Varying a minibinder against leucine-responsive regulatory protein

The starting design was a 73-residue minibinder set against leucine-responsive regulatory protein, a bacterial transcription regulator. Its fourth strand paired with a strand of the target, while its helix rested against a target helix.

Target sequence: MDRLDREILGILQQDARLSYRDLGVRVGLSANATADRVRRMRRDGVIRGFTVIVDPAADTRGGLVVFIDLVLRQDTTNEEFEQRVATLPGITEVVHVTGEYDYLVRARAADPAALDALLRRLKREAGVAQSSTRIALRAATRHPAG

Starting binder sequence: SNYKDRLEKEFEHDGKRYLLKAYQEEGSDVIAVKLFEYSEKKGRFVQRDAIEFPSNLFTFEESIAIVLNVILN

Modelled complex:
Amino acid sequence: MDRLDREILGILQQDARLSYRDLGVRVGLSANATADRVRRMRRDGVIRGFTVIVDPAADTRGGLVVFIDLVLRQDTTNEEFEQRVATLPGITEVVHVTGEYDYLVRARAADPAALDALLRRLKREAGVAQSSTRIALRAATRHPAG
Amino acid sequence: SNYKDRLEKEFEHDGKRYLLKAYQEEGSDVIAVKLFEYSEKKGRFVQRDAIEFPSNLFTFEESIAIVLNVILN
């Protein structure tokens, strides 16, 4: 991935709805050359998709957003945990972290019973020894990086 | 400190000793529930799990039940 690809990505991360002509003007390429680079990055998996940022009030998914700090059992490797946790419904991020915890997990649970089930499966199926969970009260909308 | 609700209780389950600590401080919108297990090796209770619940979505009793289910399943 070269300098122009990185520059294109940086612009798209702020405004993915620019035309290839307008994107090309910003990076010094023709519309066709810009489009070819974007298509290649999509084909190669560098660009994995596009999405929308939704007002939380309009978000029909509802439910609880949770952040779970985890310590693994001594006999569970990072690879084993990551493979097992990938099969659990509702988990949206898994981050290996520094400090006294091994992982920070972000998840969505539809209701208290789903949260209960998720926490039990983490302990039973993913090798989690200890957990500390915080439930999001409100999320501020993140503006694209700039 | 003043508490709106508080519970501390030792109990046994499957031959293991546990200590439950649950509380909401007066004026707080958070119910904290912590579960400890007695470690024979260390000679003290060690924390196994903790959850902080928003009190507008969970009752004190619901919060305790969730933490107990995670550990005792």

Binder residues Arg48, Ala50 and Glu52 formed backbone hydrogen bonds along the target strand at Ser131 and Thr133. On the binder's helix, Asn69 hydrogen-bonded to target Asp116, and Val70 lay against target Leu119. All structures here were computed, as were the binding outcomes drawn from them, and nothing was measured. Each step mutated the template, meaning the best design so far, and was compared with it.

The first step put glutamate in place of Arg48 and tyrosine in place of Glu52. Both old residues took part in the strand pairing, and the arginine sat near the like charge of target Lys123. The pair was predicted to boost binding and entered the template. The backbone bonds survived, and Tyr52 now leaned on target Arg134. Relief of charge repulsion and the added packing may both have helped.

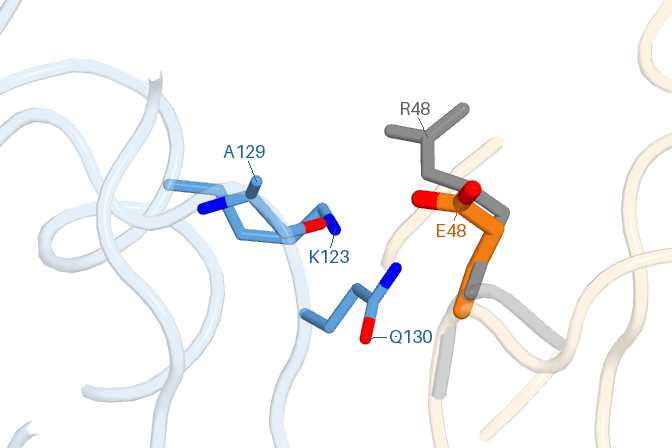
Glutamate in place of Arg48 near target Lys123, Ala129 and Gln130, with the old side chain gray, the new one orange and target residues blue. Here and below, any dashes link polar atoms that lie close in one sampled model; only those that persist from model to model count as bonds in the text.

Next came leucine in place of Asp49, aspartate in place of Pro54 and methionine in place of Leu57. Asp49 had formed a salt bridge with target Lys123 and a hydrogen bond with target Ser131, Pro54 had rested on target Ile135 and Leu137, and Leu57 had grazed target Leu64. Predicted binding was about the same, so the template stayed. Leu49 lost those polar contacts and Asp54 kept only target Leu137, but new packing on target Pro112 and Arg120 elsewhere may have compensated.

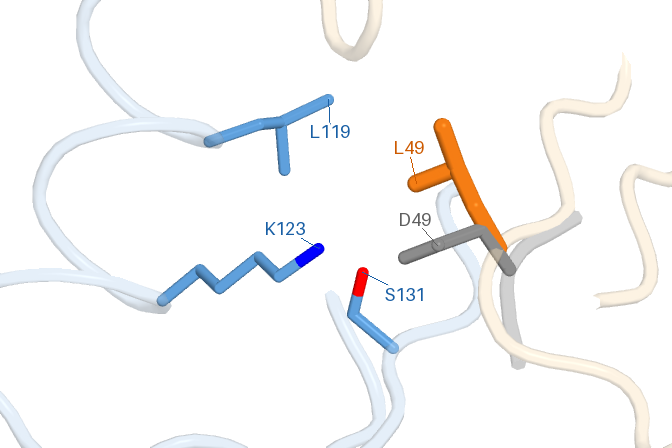
Leucine in place of Asp49, with target Leu119, Lys123 and Ser131.

The third step tried isoleucine in place of Glu48, whose backbone paired with target Ser131, and asparagine in place of Ile71, a helix residue without a steady target contact. This was a far better predicted binder and became the template. Target Lys123 gave up its salt bridge with binder Asp49 and hydrogen-bonded to Asn71 and to the backbone of Ile48. This arrangement around the lysine probably helped, though neither mutation was tested alone.

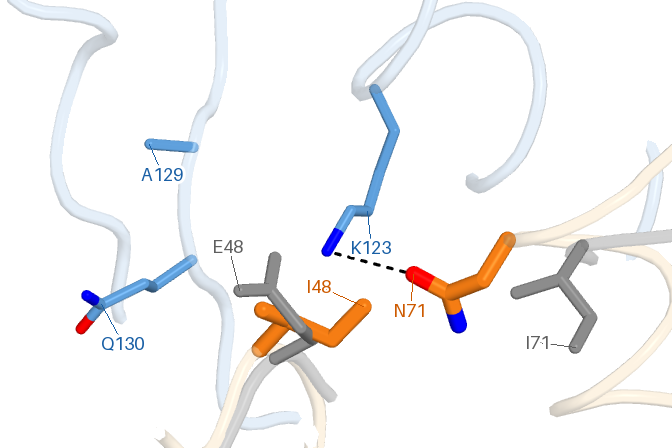
Isoleucine in place of Glu48 and asparagine in place of Ile71, with target Lys123, Ala129 and Gln130.

Glutamine then went in place of each of Ala50, Asn71 and Asn73, which had contacted target Ser132, Lys123 and Arg120, respectively. The mutations were predicted to impair binding severely and were dropped. Gln50 added a hydrogen bond to target Ser132, Gln71 still reached the lysine, and the backbone of Gln73 switched to target Arg124. These contacts did not explain the loss.

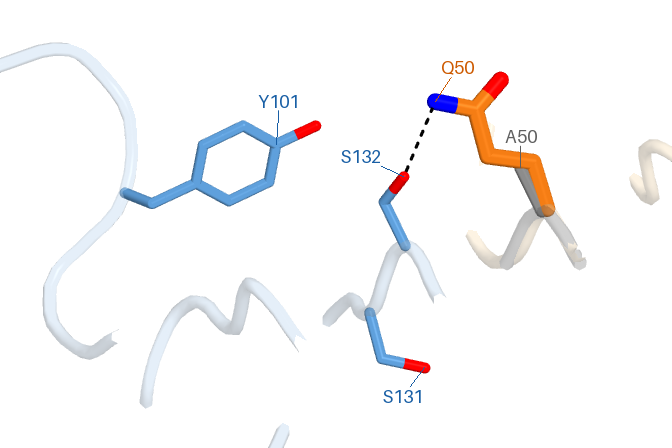
Glutamine in place of Ala50, with target Tyr101, Ser131 and Ser132.

The fifth step put lysine in place of Ile48, whose backbone bonded to target Lys123 and Ser131, and isoleucine in place of Val70, which nestled among target Asp116, Leu119, Arg120 and Lys123. The result was a poorer predicted binder and was set aside. Lys48 kept the backbone bonds, but Ile70 touched only target Asp116 and Leu119. Reduced packing, or the return of a positive charge near target Lys123, could have been responsible.

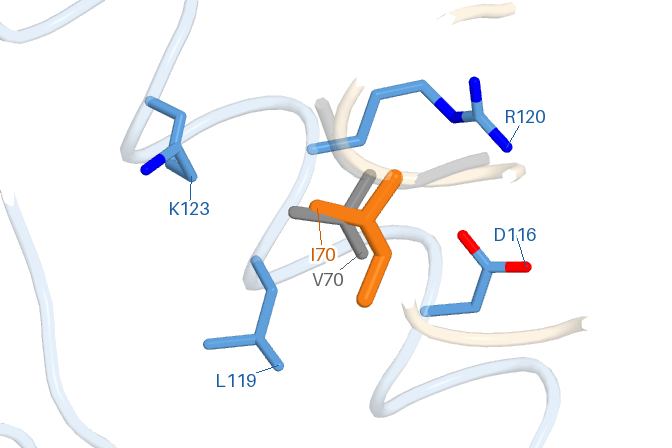
Isoleucine in place of Val70, with target Asp116, Leu119, Arg120 and Lys123.

Phenylalanine in place of Tyr52 was then combined with valine in place of Asn69. The tyrosine had paired with target Thr133, and the asparagine had hydrogen-bonded to target Asp116. Predicted binding diminished sharply, and neither was kept. The binder adopted a different pose, with Val69 against target Pro112, Leu115 and Asp116, while Phe52 lost its pairing and merely brushed target Leu137. A more hydrophobic helix face may have drawn the binder out of position.

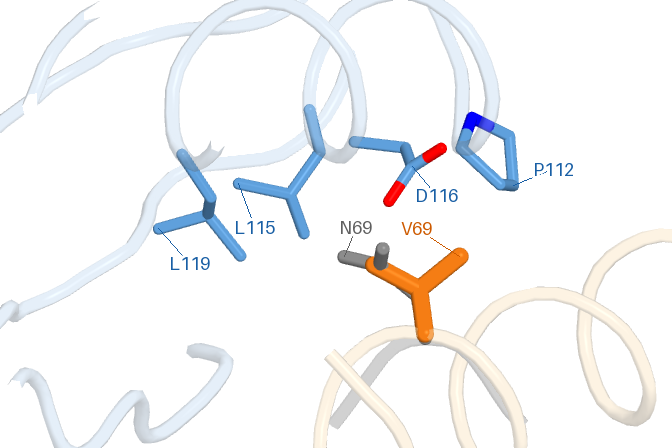
Valine in place of Asn69, with target Pro112, Leu115, Asp116 and Leu119 and the old binder overlaid on the new pose.

The seventh step introduced phenylalanine in place of Asp29, a loop residue skimming target Leu137, and tyrosine in place of Asn71, a hydrogen-bond partner of target Lys123. This far poorer predicted binder was discarded. Each ring packed against the old residue's neighbor, but the lysine lost its hydrogen bonds to binder positions 48 and 71. Packing seemed a poor substitute for polar partners there.

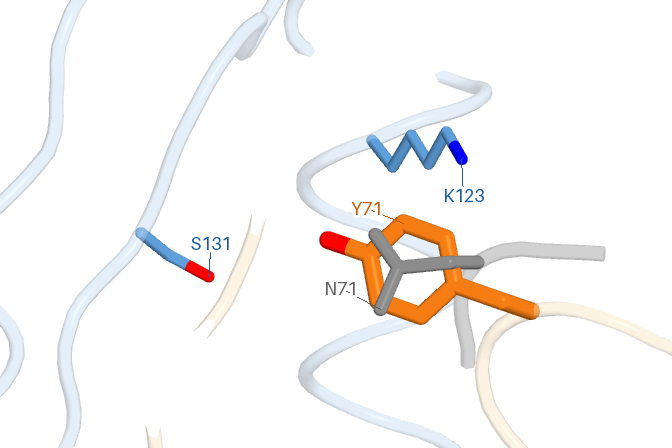
Tyrosine in place of Asn71, with target Lys123 and Ser131.

The eighth step used tyrosine in place of Glu25, glutamate in place of Asp29 and phenylalanine in place of Ile66. Glu25, on the second strand, had no steady target contact, while Asp29 and the helix residue Ile66 only just reached target Leu137 and Asp116, respectively. Together the mutations were predicted to improve binding, and all joined the template. Phe66 spread across target Pro112, Leu115, Asp116 and Leu119, Glu29 settled on target Leu137, and Tyr25 made no lasting contact. The ring at position 66 plausibly covered a patch that isoleucine had left open, outweighing some packing lost by binder Pro54 and Phe58.

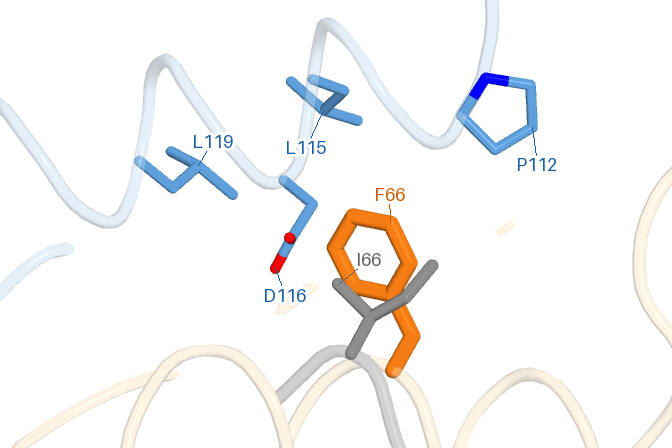
Phenylalanine in place of Ile66, with target Pro112, Leu115, Asp116 and Leu119.

Then came glutamate in place of Ala50 and lysine in place of both Tyr52 and Phe66. The old side chains had lain on target Ser132, target Arg134 and the target's helical patch, respectively. Binding was predicted to diminish greatly, so the template stood. Glu50 hydrogen-bonded to the serine and Lys66 formed a salt bridge with target Asp116, but packing on the arginine and most of the patch disappeared. The polar gains apparently could not repay those losses.

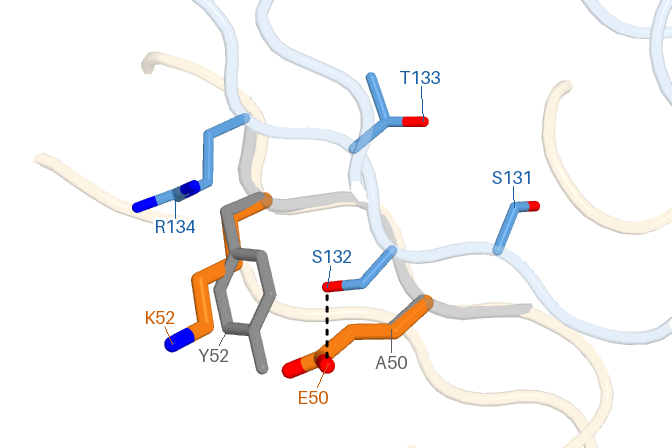
Glutamate in place of Ala50 and lysine in place of Tyr52, with target Ser131, Ser132, Thr133 and Arg134.

The tenth step put glutamine in place of Ile48, tryptophan in place of Asp49 and lysine in place of Phe66. Ile48 and Asp49 had engaged target Lys123 and Ser131, and Phe66 the helical patch. The variant was a far poorer predicted binder and was not kept. Trp49 packed broadly, but Gln48 lost the backbone bond to target Lys123, and Lys66 again traded hydrophobic contacts for a salt bridge. That repeated trade was a likely cause.

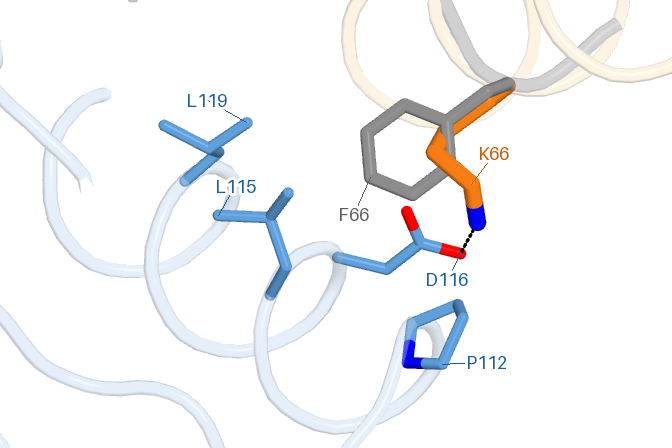
Lysine in place of Phe66, with target Pro112, Leu115, Asp116 and Leu119.

Isoleucine in place of Phe66 and tryptophan in place of Val70 followed, both at positions pressed against the target helix. They were predicted to impair binding greatly and were dropped. Ile66 scarcely reached the target, Trp70 lay on target Leu119, Arg120 and Lys123, and binder Asn69 and Asn73 lost hydrogen bonds. Extra bulk at position 70 seemed unable to replace the ring one turn away.

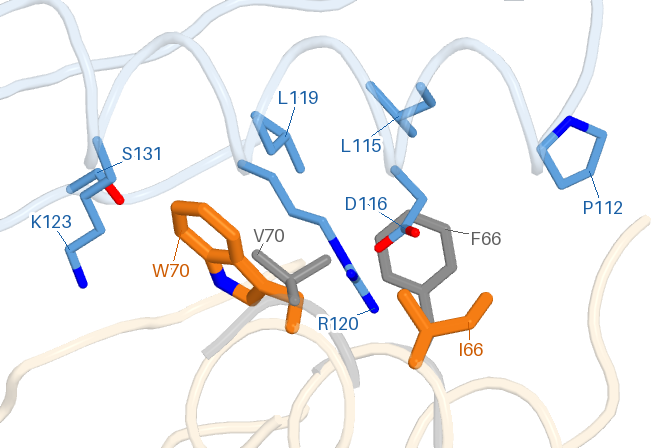
Tryptophan in place of Val70 and isoleucine in place of Phe66, with target residues including Pro112, Asp116, Leu119 and Lys123.

The twelfth step tried threonine in place of Lys9 and lysine in place of Arg17, strand residues with no steady target contact. Predicted binding hardly moved, and the template was retained. Neither new residue engaged the target. Binder Asn69 lost its hydrogen bond to target Asp116, suggesting that this bond was dispensable.

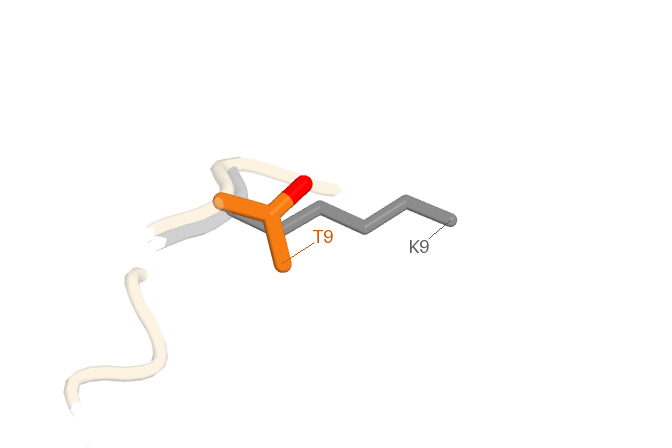
Threonine in place of Lys9, with no target residue near enough to draw.

Methionine next went in place of both Pro54, which touched target Ile135, and Phe66, which covered the helical patch. This was predicted to diminish binding and was not carried forward. Met54 added contact with target Leu137, while Met66 held most of the patch but missed target Leu119. A flexible chain may have filled this surface less well than a ring.

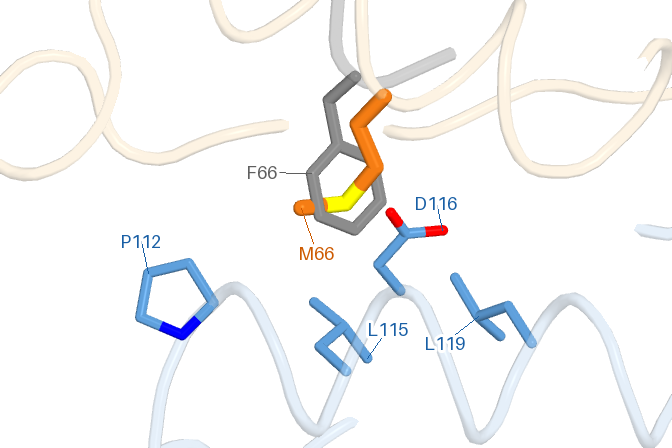
Methionine in place of Phe66, with target Pro112, Leu115, Asp116 and Leu119.

The fourteenth step put isoleucine in place of Glu29, which lay on target Leu137, and tyrosine in place of Asn73, whose backbone bonded to target Arg120 and Arg124. The result was a comparable predicted binder, leaving the template unchanged. Ile29 kept the packing and Tyr73 kept the bond to target Arg120, so both positions appeared tolerant of these swaps.

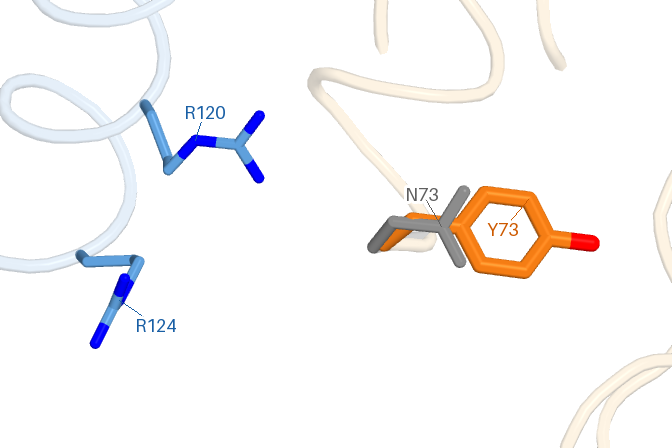
Tyrosine in place of Asn73, with target Arg120 and Arg124.

Aspartate was then tried in place of both Ser55, a loop residue without steady contact, and Asn69, which hydrogen-bonded to target Asp116 and Arg120. Little change in binding was predicted, and the template remained. Asp55 stayed free, while Asp69 formed a salt bridge with target Arg120 but sat near the negative target Asp116. Attraction and repulsion may have canceled.

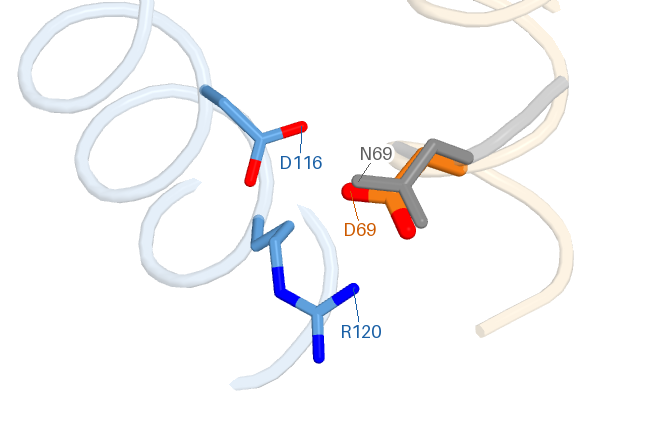
Aspartate in place of Asn69, with target Asp116 and Arg120.

The sixteenth step brought glutamine in place of Asp49, which contacted target Lys123 and Ser131, and leucine in place of Tyr52, which leaned on target Arg134. The pair made a poorer predicted binder and was rejected. Gln49 kept the serine bond and Leu52 still met the arginine, but target Lys123 lost contacts with binder positions 48, 49 and 70. Either that loosening or the missing aromatic ring could have mattered.

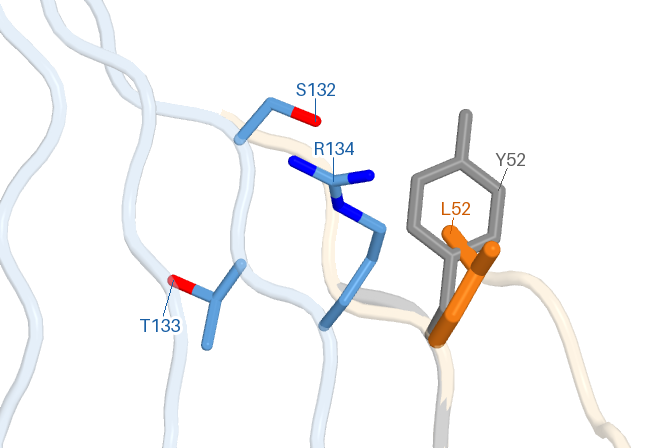
Leucine in place of Tyr52, with target Ser132, Thr133 and Arg134.

Next were glutamate in place of Arg6, tyrosine in place of Phe36 and aspartate in place of Ser39, all strand positions lacking steady target contact. Predicted binding stayed level, and the template was kept. The new residues also stayed off the target, which probably explained the indifference.

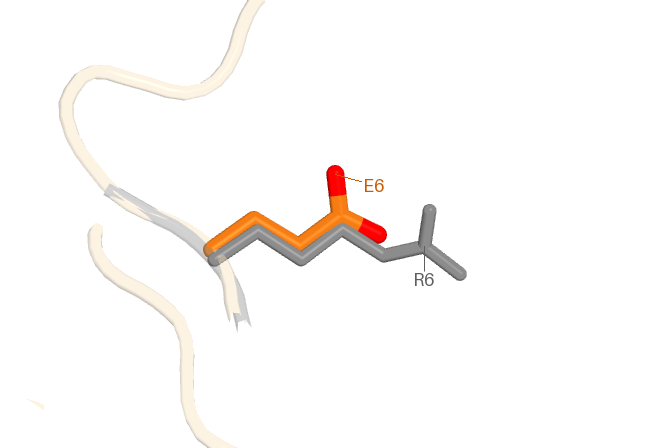
Glutamate in place of Arg6, with no target residue near enough to draw.

The eighteenth step put phenylalanine in place of both Ala50, which sat against target Ser132, and Leu57, which grazed target Leu64. A large drop in binding was predicted, and both mutations were discarded. The strand pairing persisted and Phe57 rested more fully on the leucine, so the contacts offered no explanation. Every larger residue tried at position 50 had accompanied a steep decline, however, hinting at limited room.

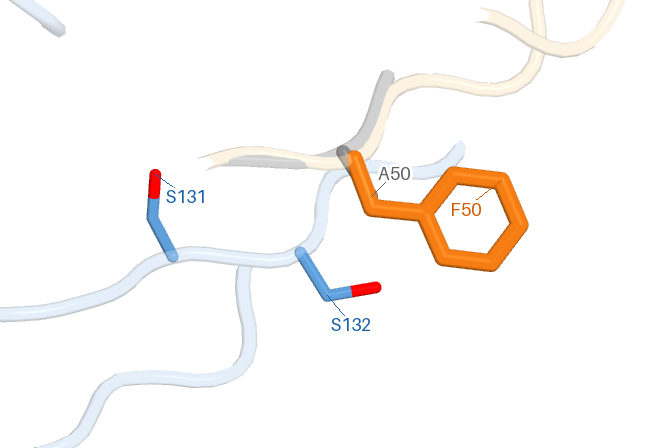
Phenylalanine in place of Ala50, with target Ser131 and Ser132.

The nineteenth step tried glutamate in place of Tyr25 and lysine in place of Glu26, neither of which steadily touched the target. Predicted binding was essentially unchanged, and the template stayed. No steady contacts appeared, supporting the idea that Tyr25 had contributed little in the eighth step.

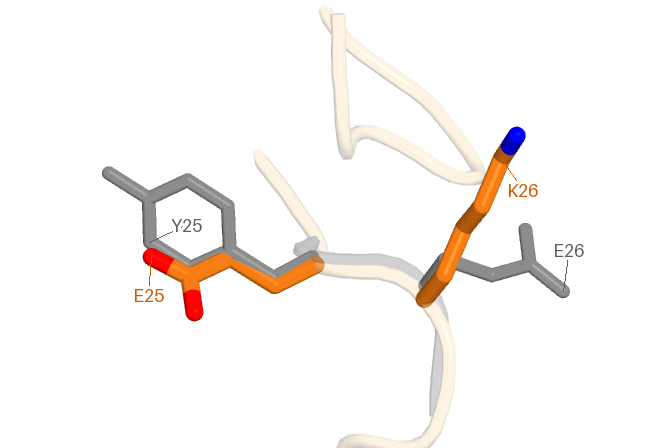
Glutamate in place of Tyr25 and lysine in place of Glu26, with no target residue near enough to draw.

The best design overall was the template from the eighth step, a far better predicted binder than the start, with a confidently modeled interface. It differed from the start by carrying Tyr25, Glu29, Ile48, Tyr52, Phe66 and Asn71.

Final binder sequence: SNYKDRLEKEFEHDGKRYLLKAYQYEGSEVIAVKLFEYSEKKGRFVQIDAIYFPSNLFTFEESIAFVLNVNLN

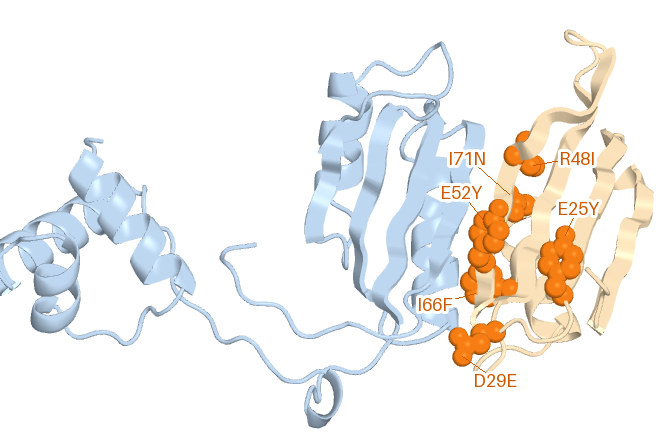
The whole final complex, with the target pale blue, the binder pale orange and side chains that differ from the start as orange spheres.

Because mutations came in groups, the preferences at single positions remained inferences. Along the target strand from Ser131 to Thr133, the predictions favored backbone pairing through binder positions 48, 50 and 52, with isoleucine at 48, a small alanine at 50 and tyrosine at 52 against target Arg134. On the binder's helix, they favored an aromatic phenylalanine at 66 over target Pro112, Leu115 and Leu119, a polar residue at 69 and a compact valine at 70. Target Lys123 was best served by hydrogen bonds from binder Asn71 and the backbone of Ile48.

The predictions argued against positive charge at binder positions 48 and 66, added bulk at 50, 70 and 71, and the combination of phenylalanine at 52 with valine at 69. Mutations away from the interface made little difference. Predicted binding was strongest when the design held the strand pairing, covered the target's hydrophobic patch and gave its Lys123 polar partners.